Side-chain replacements in a minibinder against an acyl carrier protein

The target is a protein from Campylobacterales annotated as an acyl carrier protein, and the sequence shown may be only one domain of it. The site is a largely helical stretch near its C-terminus, mixing aromatic, aliphatic and charged side chains.

Target sequence: MDKQEFNELLKRVNLTKKEFAELVGVLPTSVNNWGSSQNIPYWVETWLLNYEKSNRYEKIKELTKDI

Starting binder, 80 residues: SIEIMKELIEELEALLGSSDSKTAKIIIAIIDFIEDLKREEAQGGGLPPMLIDYKEFFKFVKKTIKRIKKKIKKAAKAKQ

Folding the sequences together gives this model.
């Protein structure tokens, strides 16, 4: 994935780069360098897609509370 | 797994016609989510390690189907 795709996926899951760095245990400065001076790690896209699915499932569970 | 998801979709679809607007929207959201999970499994990738526990998810969907059926039955009695 490139830098633009990374930024778009972060926005889609409502995460800042700082929040993402905290969740996955990497330095925020490393995240800022991704897609510029440093390649984006291969696991980042998969992690964010899984995070999105987890959020979607939580929303479904919330919707069903009042049934 | 794909067979289980197909069966759950069929049960949910059968409930749409008897459900109120709010419940129907919830059913559709669950069907759409199961279809996406089914599509990913059919592509042969399996689900990533950080994904939803499918066993827990299928139990949740089955429990939700029972709750919707109970709601429909209760609404039908209220109209008698």
């Amino acid at each position: 994935m490139d830098k633009q795709e990374f930024n778009e996926l972060l926005k889609r899951v409502n995460l800042t780069k700082k929040e993402f760095a905290e969740l996955v245990g990497v330095l925020p400065t490393s995240v800022n360098n991704w897609g510029s001076s440093q390649n984006i790690p291969y696991w980042v896209e998969t992690w964010l897609l899984n995070y999105e699915k987890s959020n979607r499932y939580e929303k479904i569970k919330e919707l069903t509370k009042d049934i | 797994s794909i067979e289980i998801m197909k069966e759950l979709i069929e049960e949910l679809e059968a409930l749409l016609g008897s459900s109120d607007s709010k419940t129907a929207k919830i059913i559709i959201a669950i069907i759409d989510f199961i279809e996406d999970l089914k599509r990913e499994e059919a592509q042969g990738g399996g689900l990533p390690p950080m994904l939803i526990d499918y066993k827990e998810f299928f139990k949740f969907v089955k429990k939700t189907i029972k709750r919707i059926k109970k709601k429909i039955k209760k609404a039908a009695k209220a109209k008698q």

The site runs roughly from target W47 to I67 and faces the binder's helix 2, helix 3 and the loop between them. All structures are predicted, and every effect on binding is a computational judgment of the modelled interface, not a measurement. Each variant is made from, and compared with, the parent sequence, meaning the best design up to that point.

1. The first variant combines E40->D and L47->N. Binder E40, in helix 2, forms a salt bridge with target K53, while L47, in the loop, has no steady contact. The pair is expected to help, and the variant becomes the parent sequence. D40 keeps the salt bridge with a shorter side chain and N47 stays off the target, so the contacts do not explain the gain.

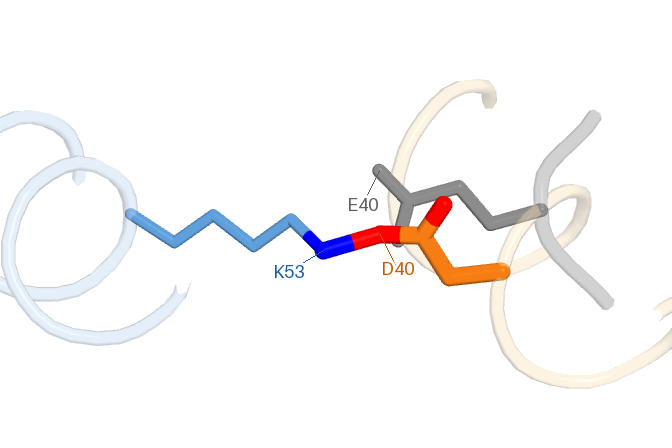
E40->D beside target K53, with the old side chain gray, the new one orange and target residues blue, as in all close-ups. Throughout, dashed lines are the polar contacts of just the one model drawn; some don't hold up in repeat predictions, and the text doesn't count them.

2. I26->S and D36->R both lie in helix 2, where I26 rests against target L63 and I67 and D36 pairs with target R56. Together they are expected to hurt. S26 reaches only L63, R36 puts a positive charge next to R56, and binder I30 loses target I60. Reduced hydrophobic packing and charge repulsion are both plausible causes.

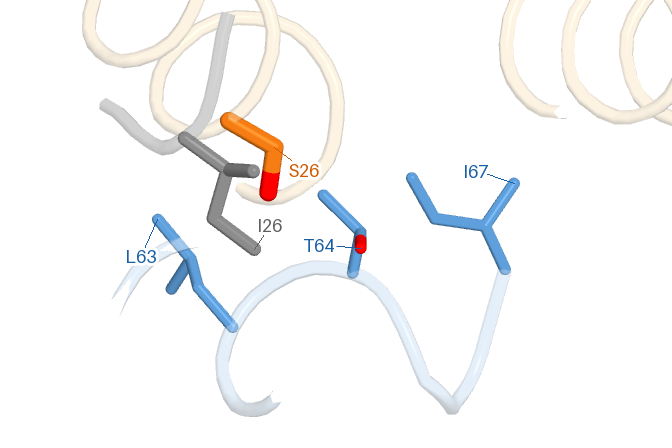
I26->S with target L63, T64 and I67.

3. F60->A replaces a helix 3 ring that lies against target Y57, I60, K61 and T64. This is expected to hurt. A60 makes no steady contact, and binder R67 loses its hydrogen bond to the backbone of target T64. A methyl group is probably too small to cover the surface that the ring spans.

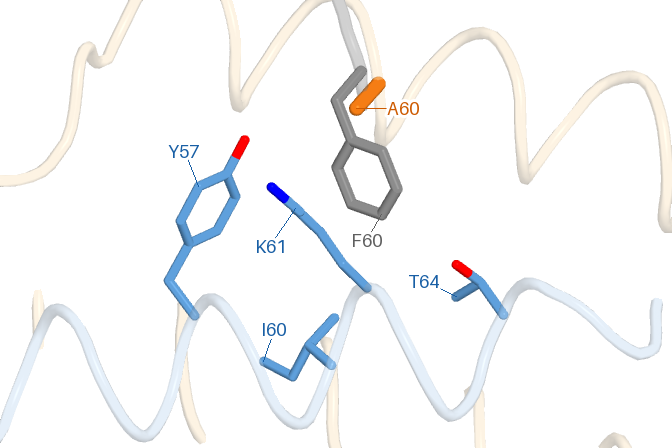
F60->A with target Y57, I60, K61 and T64.

4. F33->W is paired with L51->V. In helix 2, F33 contacts target K53, R56, Y57 and I60; in the loop, L51 contacts target N50, Y51 and S54. The combination is expected to hurt badly, and no reliable binding arrangement is found. Tryptophan may crowd its site, or valine may fall short of the target, but the effects cannot be separated.

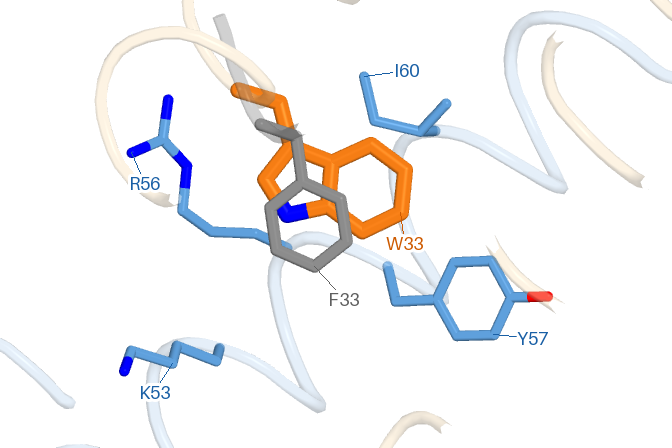
F33->W with target K53, R56, Y57 and I60.

5. D32->A alters a helix 2 residue that only grazes target R56, and F60->D replaces the ring spanning target Y57, I60, K61 and T64. The variant is expected to hurt binding. A32 remains marginal, while D60 keeps only a hydrogen bond to Y57. As with alanine at 60, loss of the broad nonpolar contact is the likely cost.

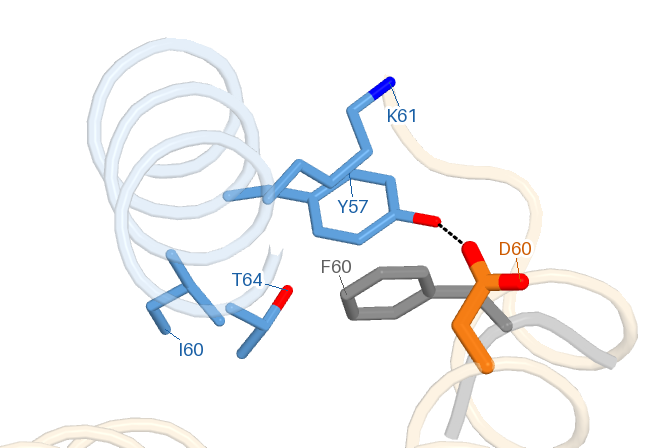
F60->D with target Y57, I60, K61 and T64.

6. D32->H comes with P48->R. Binder D32 is at the fringe of target R56, and P48, in the loop, sits against target T46. Little change is expected, and the parent sequence stays. H32 is as peripheral as the aspartate and R48 merely brushes target N50, suggesting that neither position contributes much.

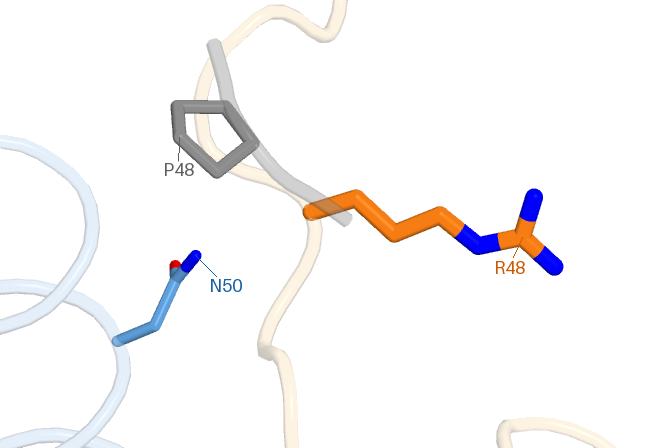
P48->R near target N50, with the old binder laid onto the new pose.

7. L51->M changes the loop residue lying on target N50, Y51 and S54, and E56->R reverses a helix 3 charge in faint contact with target Y57. The pair is expected to be about neutral and is not kept. Methionine, a similarly sized nonpolar residue, covers the same surface as leucine, and binder R56 hardly engages the target.

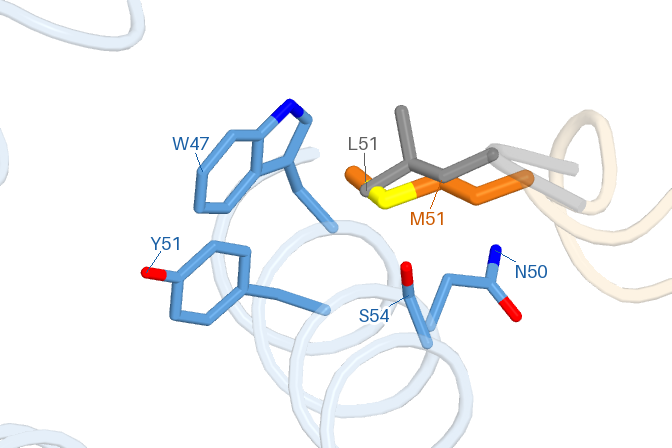
L51->M with target W47, N50, Y51 and S54.

8. F33->E puts an acid in place of the ring that meets target K53, R56, Y57 and I60. This single replacement is expected to hurt severely, and the model cannot place the binder with confidence. Despite the basic residues nearby, the position appears to need a nonpolar group, probably because a carboxylate is costly to bury against Y57 and I60.

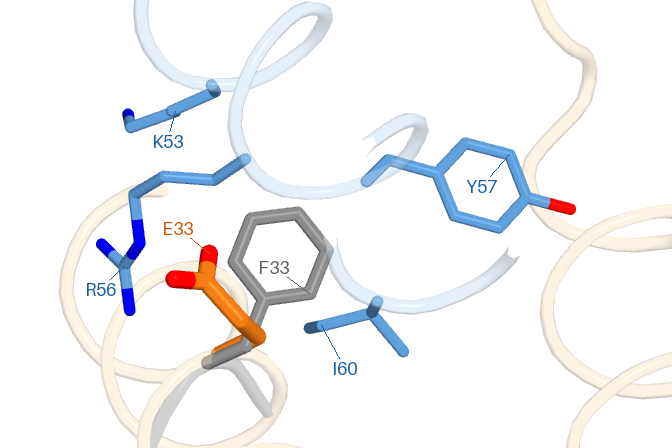
F33->E with target K53, R56, Y57 and I60, the variant laid onto the earlier design's pose.

9. I30->L is combined with T64->N. Binder I30, in helix 2, touches target I60, and binder T64, in helix 3, touches the target's own T64. No appreciable effect is expected, so neither is carried forward. L30 preserves the hydrophobic contact, as might be anticipated for an isomer. N64 additionally reaches target I67 and binder K22 meets target D66, without evident benefit.

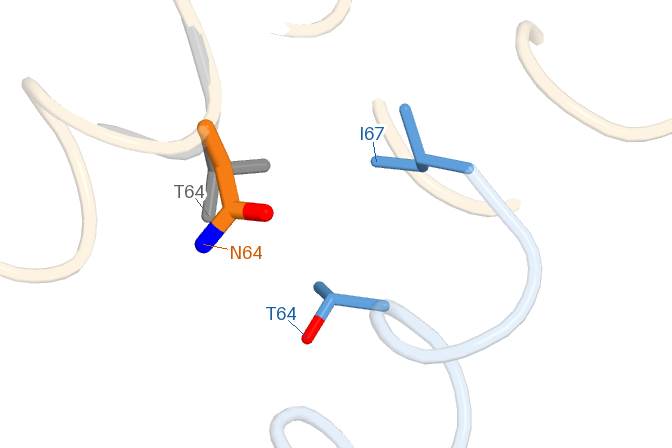
Binder T64->N with target T64 and I67.

10. F33->L and L51->F exchange residue types between two positions. F33 lies on target K53, R56, Y57 and I60, and L51 on target N50, Y51 and S54. The exchange is expected to help, and this variant becomes the parent sequence. L33 retains its neighbors except R56, F51 extends the loop's contact to target W47, and binder A29 now meets target I60. The larger ring may suit the aromatic patch while leucine lets helix 2 settle closer, although neither replacement is tested alone.

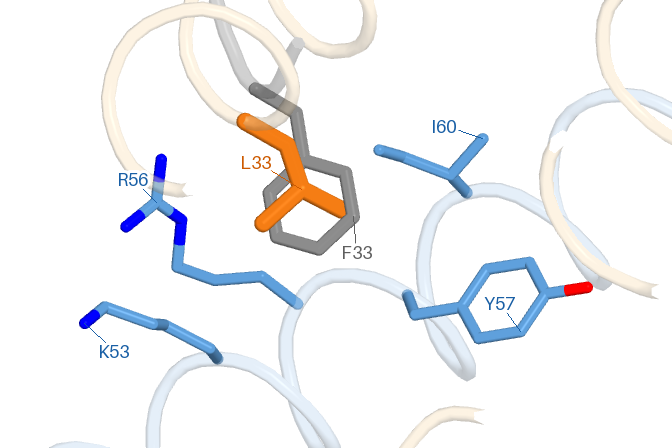
F33->L with target K53, R56, Y57 and I60.

11. D32->G and L33->V alter adjacent residues of helix 2, the first skimming target R56 and the second contacting target K53, Y57 and I60. They are expected to hurt considerably. V33 reaches only I60, and binder F60 loses target Y57. Valine is probably too short here, and both new residues favor helices less than those they replace.

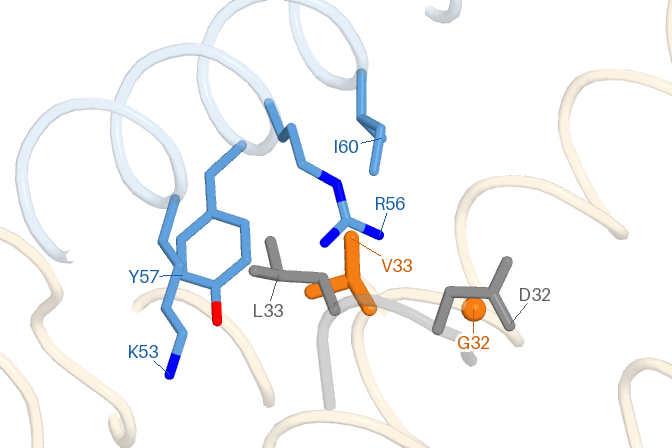
L33->V and D32->G with target K53, R56, Y57 and I60.

12. L33->R and F51->D introduce charges where L33 meets target K53, Y57 and I60 and where F51 meets target W47, N50, Y51 and S54. The variant is expected to hurt greatly, and no dependable complex emerges. Two hydrophobic contacts are given up at once, and arginine may also be repelled by target K53 and R56.

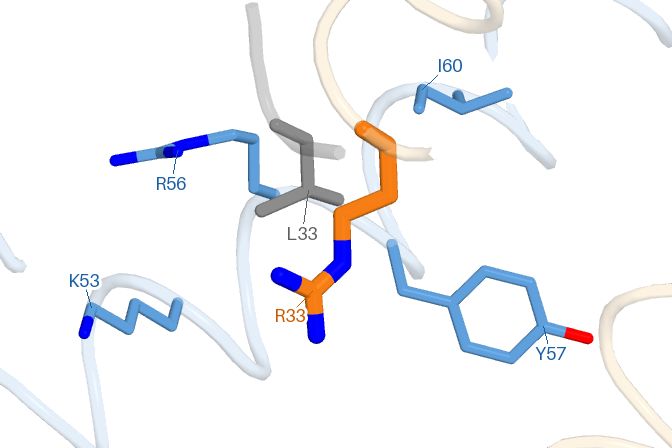
L33->R with target K53, R56, Y57 and I60.

13. D40->L substitutes a nonpolar side chain for the acid paired with target K53. It is expected to hurt. L40 lies against target L49 and binder L33, L37 and P48 gain contacts, while binder P49 loses one. The added packing apparently fails to make up for the salt bridge, which both glutamate and aspartate provide.

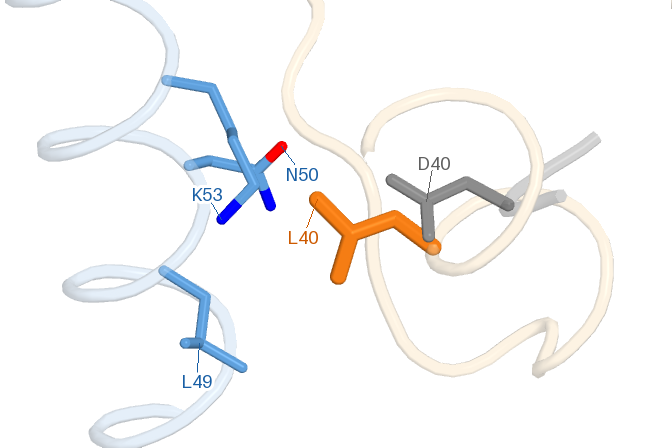
D40->L with target L49, N50 and K53.

14. I30->R replaces a helix 2 residue resting on target I60, and P49->V a loop residue resting on target N50. Together they are expected to hurt heavily, leaving the binder's placement uncertain. A charge may be poorly tolerated where isoleucine and leucine both fit, or the loop may change shape without its proline.

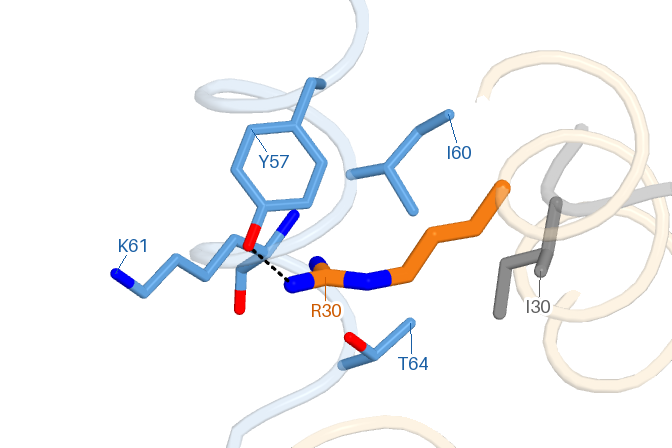
I30->R with target Y57, I60, K61 and T64.

15. F57->L changes a helix 3 ring that lies against target Y57. Binding is expected to stay about the same, and the parent sequence is retained. Leucine keeps the contact, which suggests that nonpolar bulk is enough here and an aromatic ring is optional.

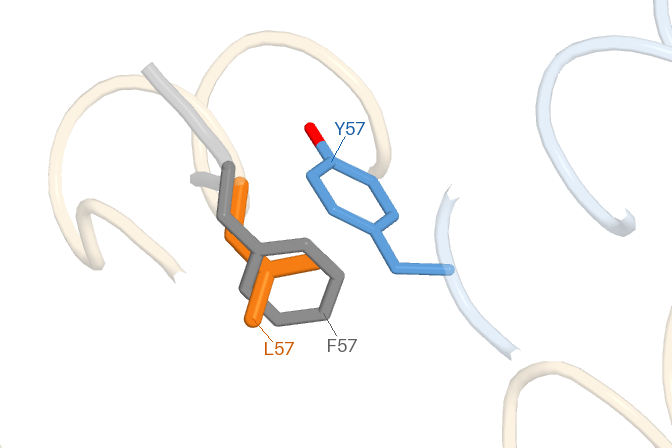
Binder F57->L with target Y57.

16. F60->Q and K71->E both fall in helix 3. F60 covers target Y57, I60, K61 and T64, whereas K71 just reaches target I67. The pair is expected to hurt. Q60 only grazes Y57, and E71 has no steady contact. The result agrees with the other losses of the ring at 60, though E71 may contribute.

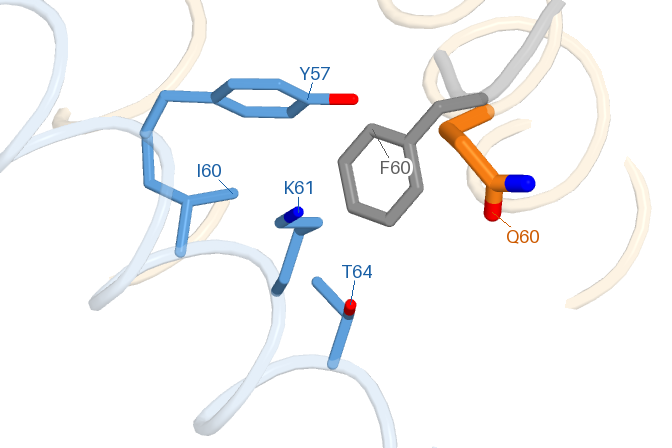
F60->Q with target Y57, I60, K61 and T64.

17. E56->D shortens a helix 3 acid that lightly touches target Y57. It is expected to make little difference and is not adopted. D56 forms a hydrogen bond to Y57, while binder P49 loses target N50. A hydrogen bond at the edge of the interface may offer little over one to water.

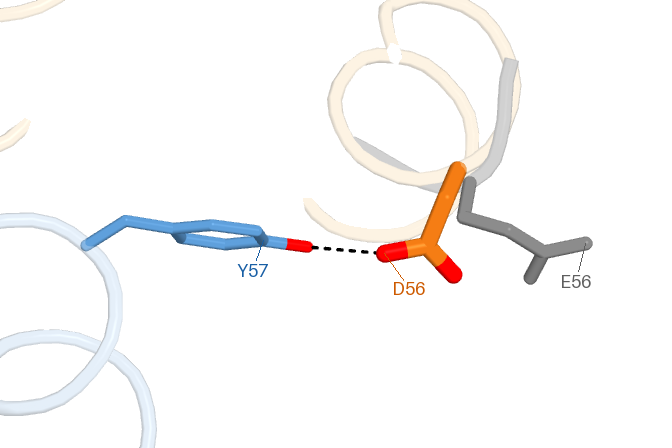
E56->D with target Y57.

18. N47->I replaces a polar loop residue in slight contact with target N50. It is expected to help, and the replacement is kept. I47 lies against target N50 and K53, and binder F51 gains a backbone hydrogen bond to target S54, although P49 loses N50. Isoleucine probably covers the nonpolar stem of K53. Because the original leucine made no steady contact, its branched shape or the intervening replacements may also matter.

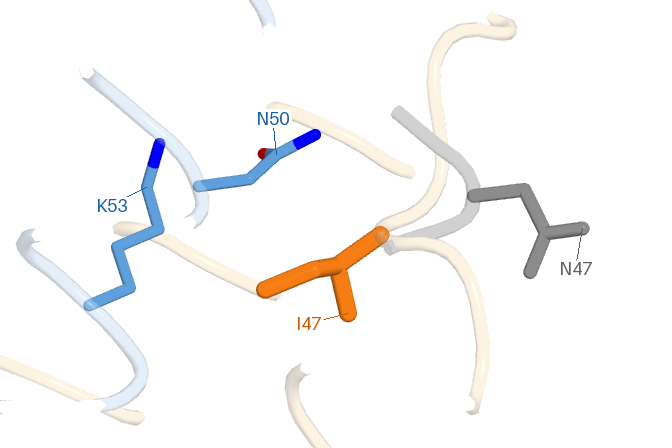
N47->I with target N50 and K53.

Variant 18 is the best design overall, carrying F33->L, E40->D, L47->I (by way of asparagine) and L51->F. It is predicted to bind far better than the starting design, and its interface is modelled with confidence.

Final sequence: SIEIMKELIEELEALLGSSDSKTAKIIIAIIDLIEDLKRDEAQGGGIPPMFIDYKEFFKFVKKTIKRIKKKIKKAAKAKQ

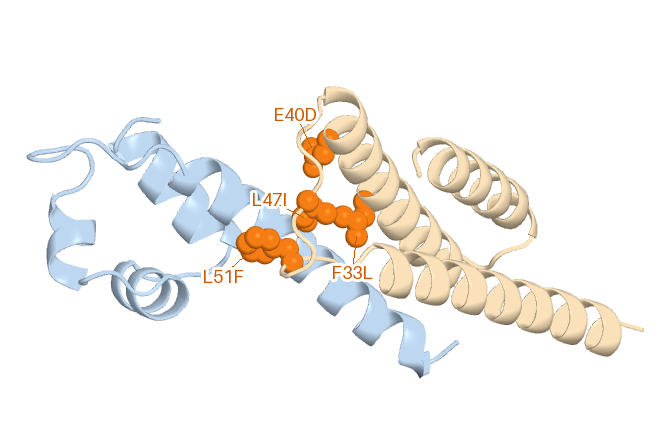
The final complex, with the target pale blue, the binder pale orange and side chains that differ from the start as orange spheres.

The predictions favor a hydrophobic core centered on target Y57 and I60. Binder position 33 needs a nonpolar side chain of adequate reach, with leucine in the best design and phenylalanine also accommodated. Position 60 favors phenylalanine over small or polar residues, whereas 30 accepts isoleucine or leucine and 57 phenylalanine or leucine. In the loop, the favored design sets isoleucine at 47 against target N50 and K53, and phenylalanine at 51 against target W47, N50, Y51 and S54. At the other end, binder I26 and I68 cover target I67, and binder R67 hydrogen-bonds to the target backbone.

Around this core, the predictions favor complementary charges: an acid at 40 for target K53 and, on less direct evidence, one at 36 for target R56. Positions 32, 48 and 56 appear tolerant. The changes to avoid are a charge at 33, loss of the ring at 60 and loss of the acid at 40. Judging only from paired replacements, valine or tryptophan at 33, valine or aspartate at 51, serine at 26, and arginine at 30 or 36 are also poor prospects.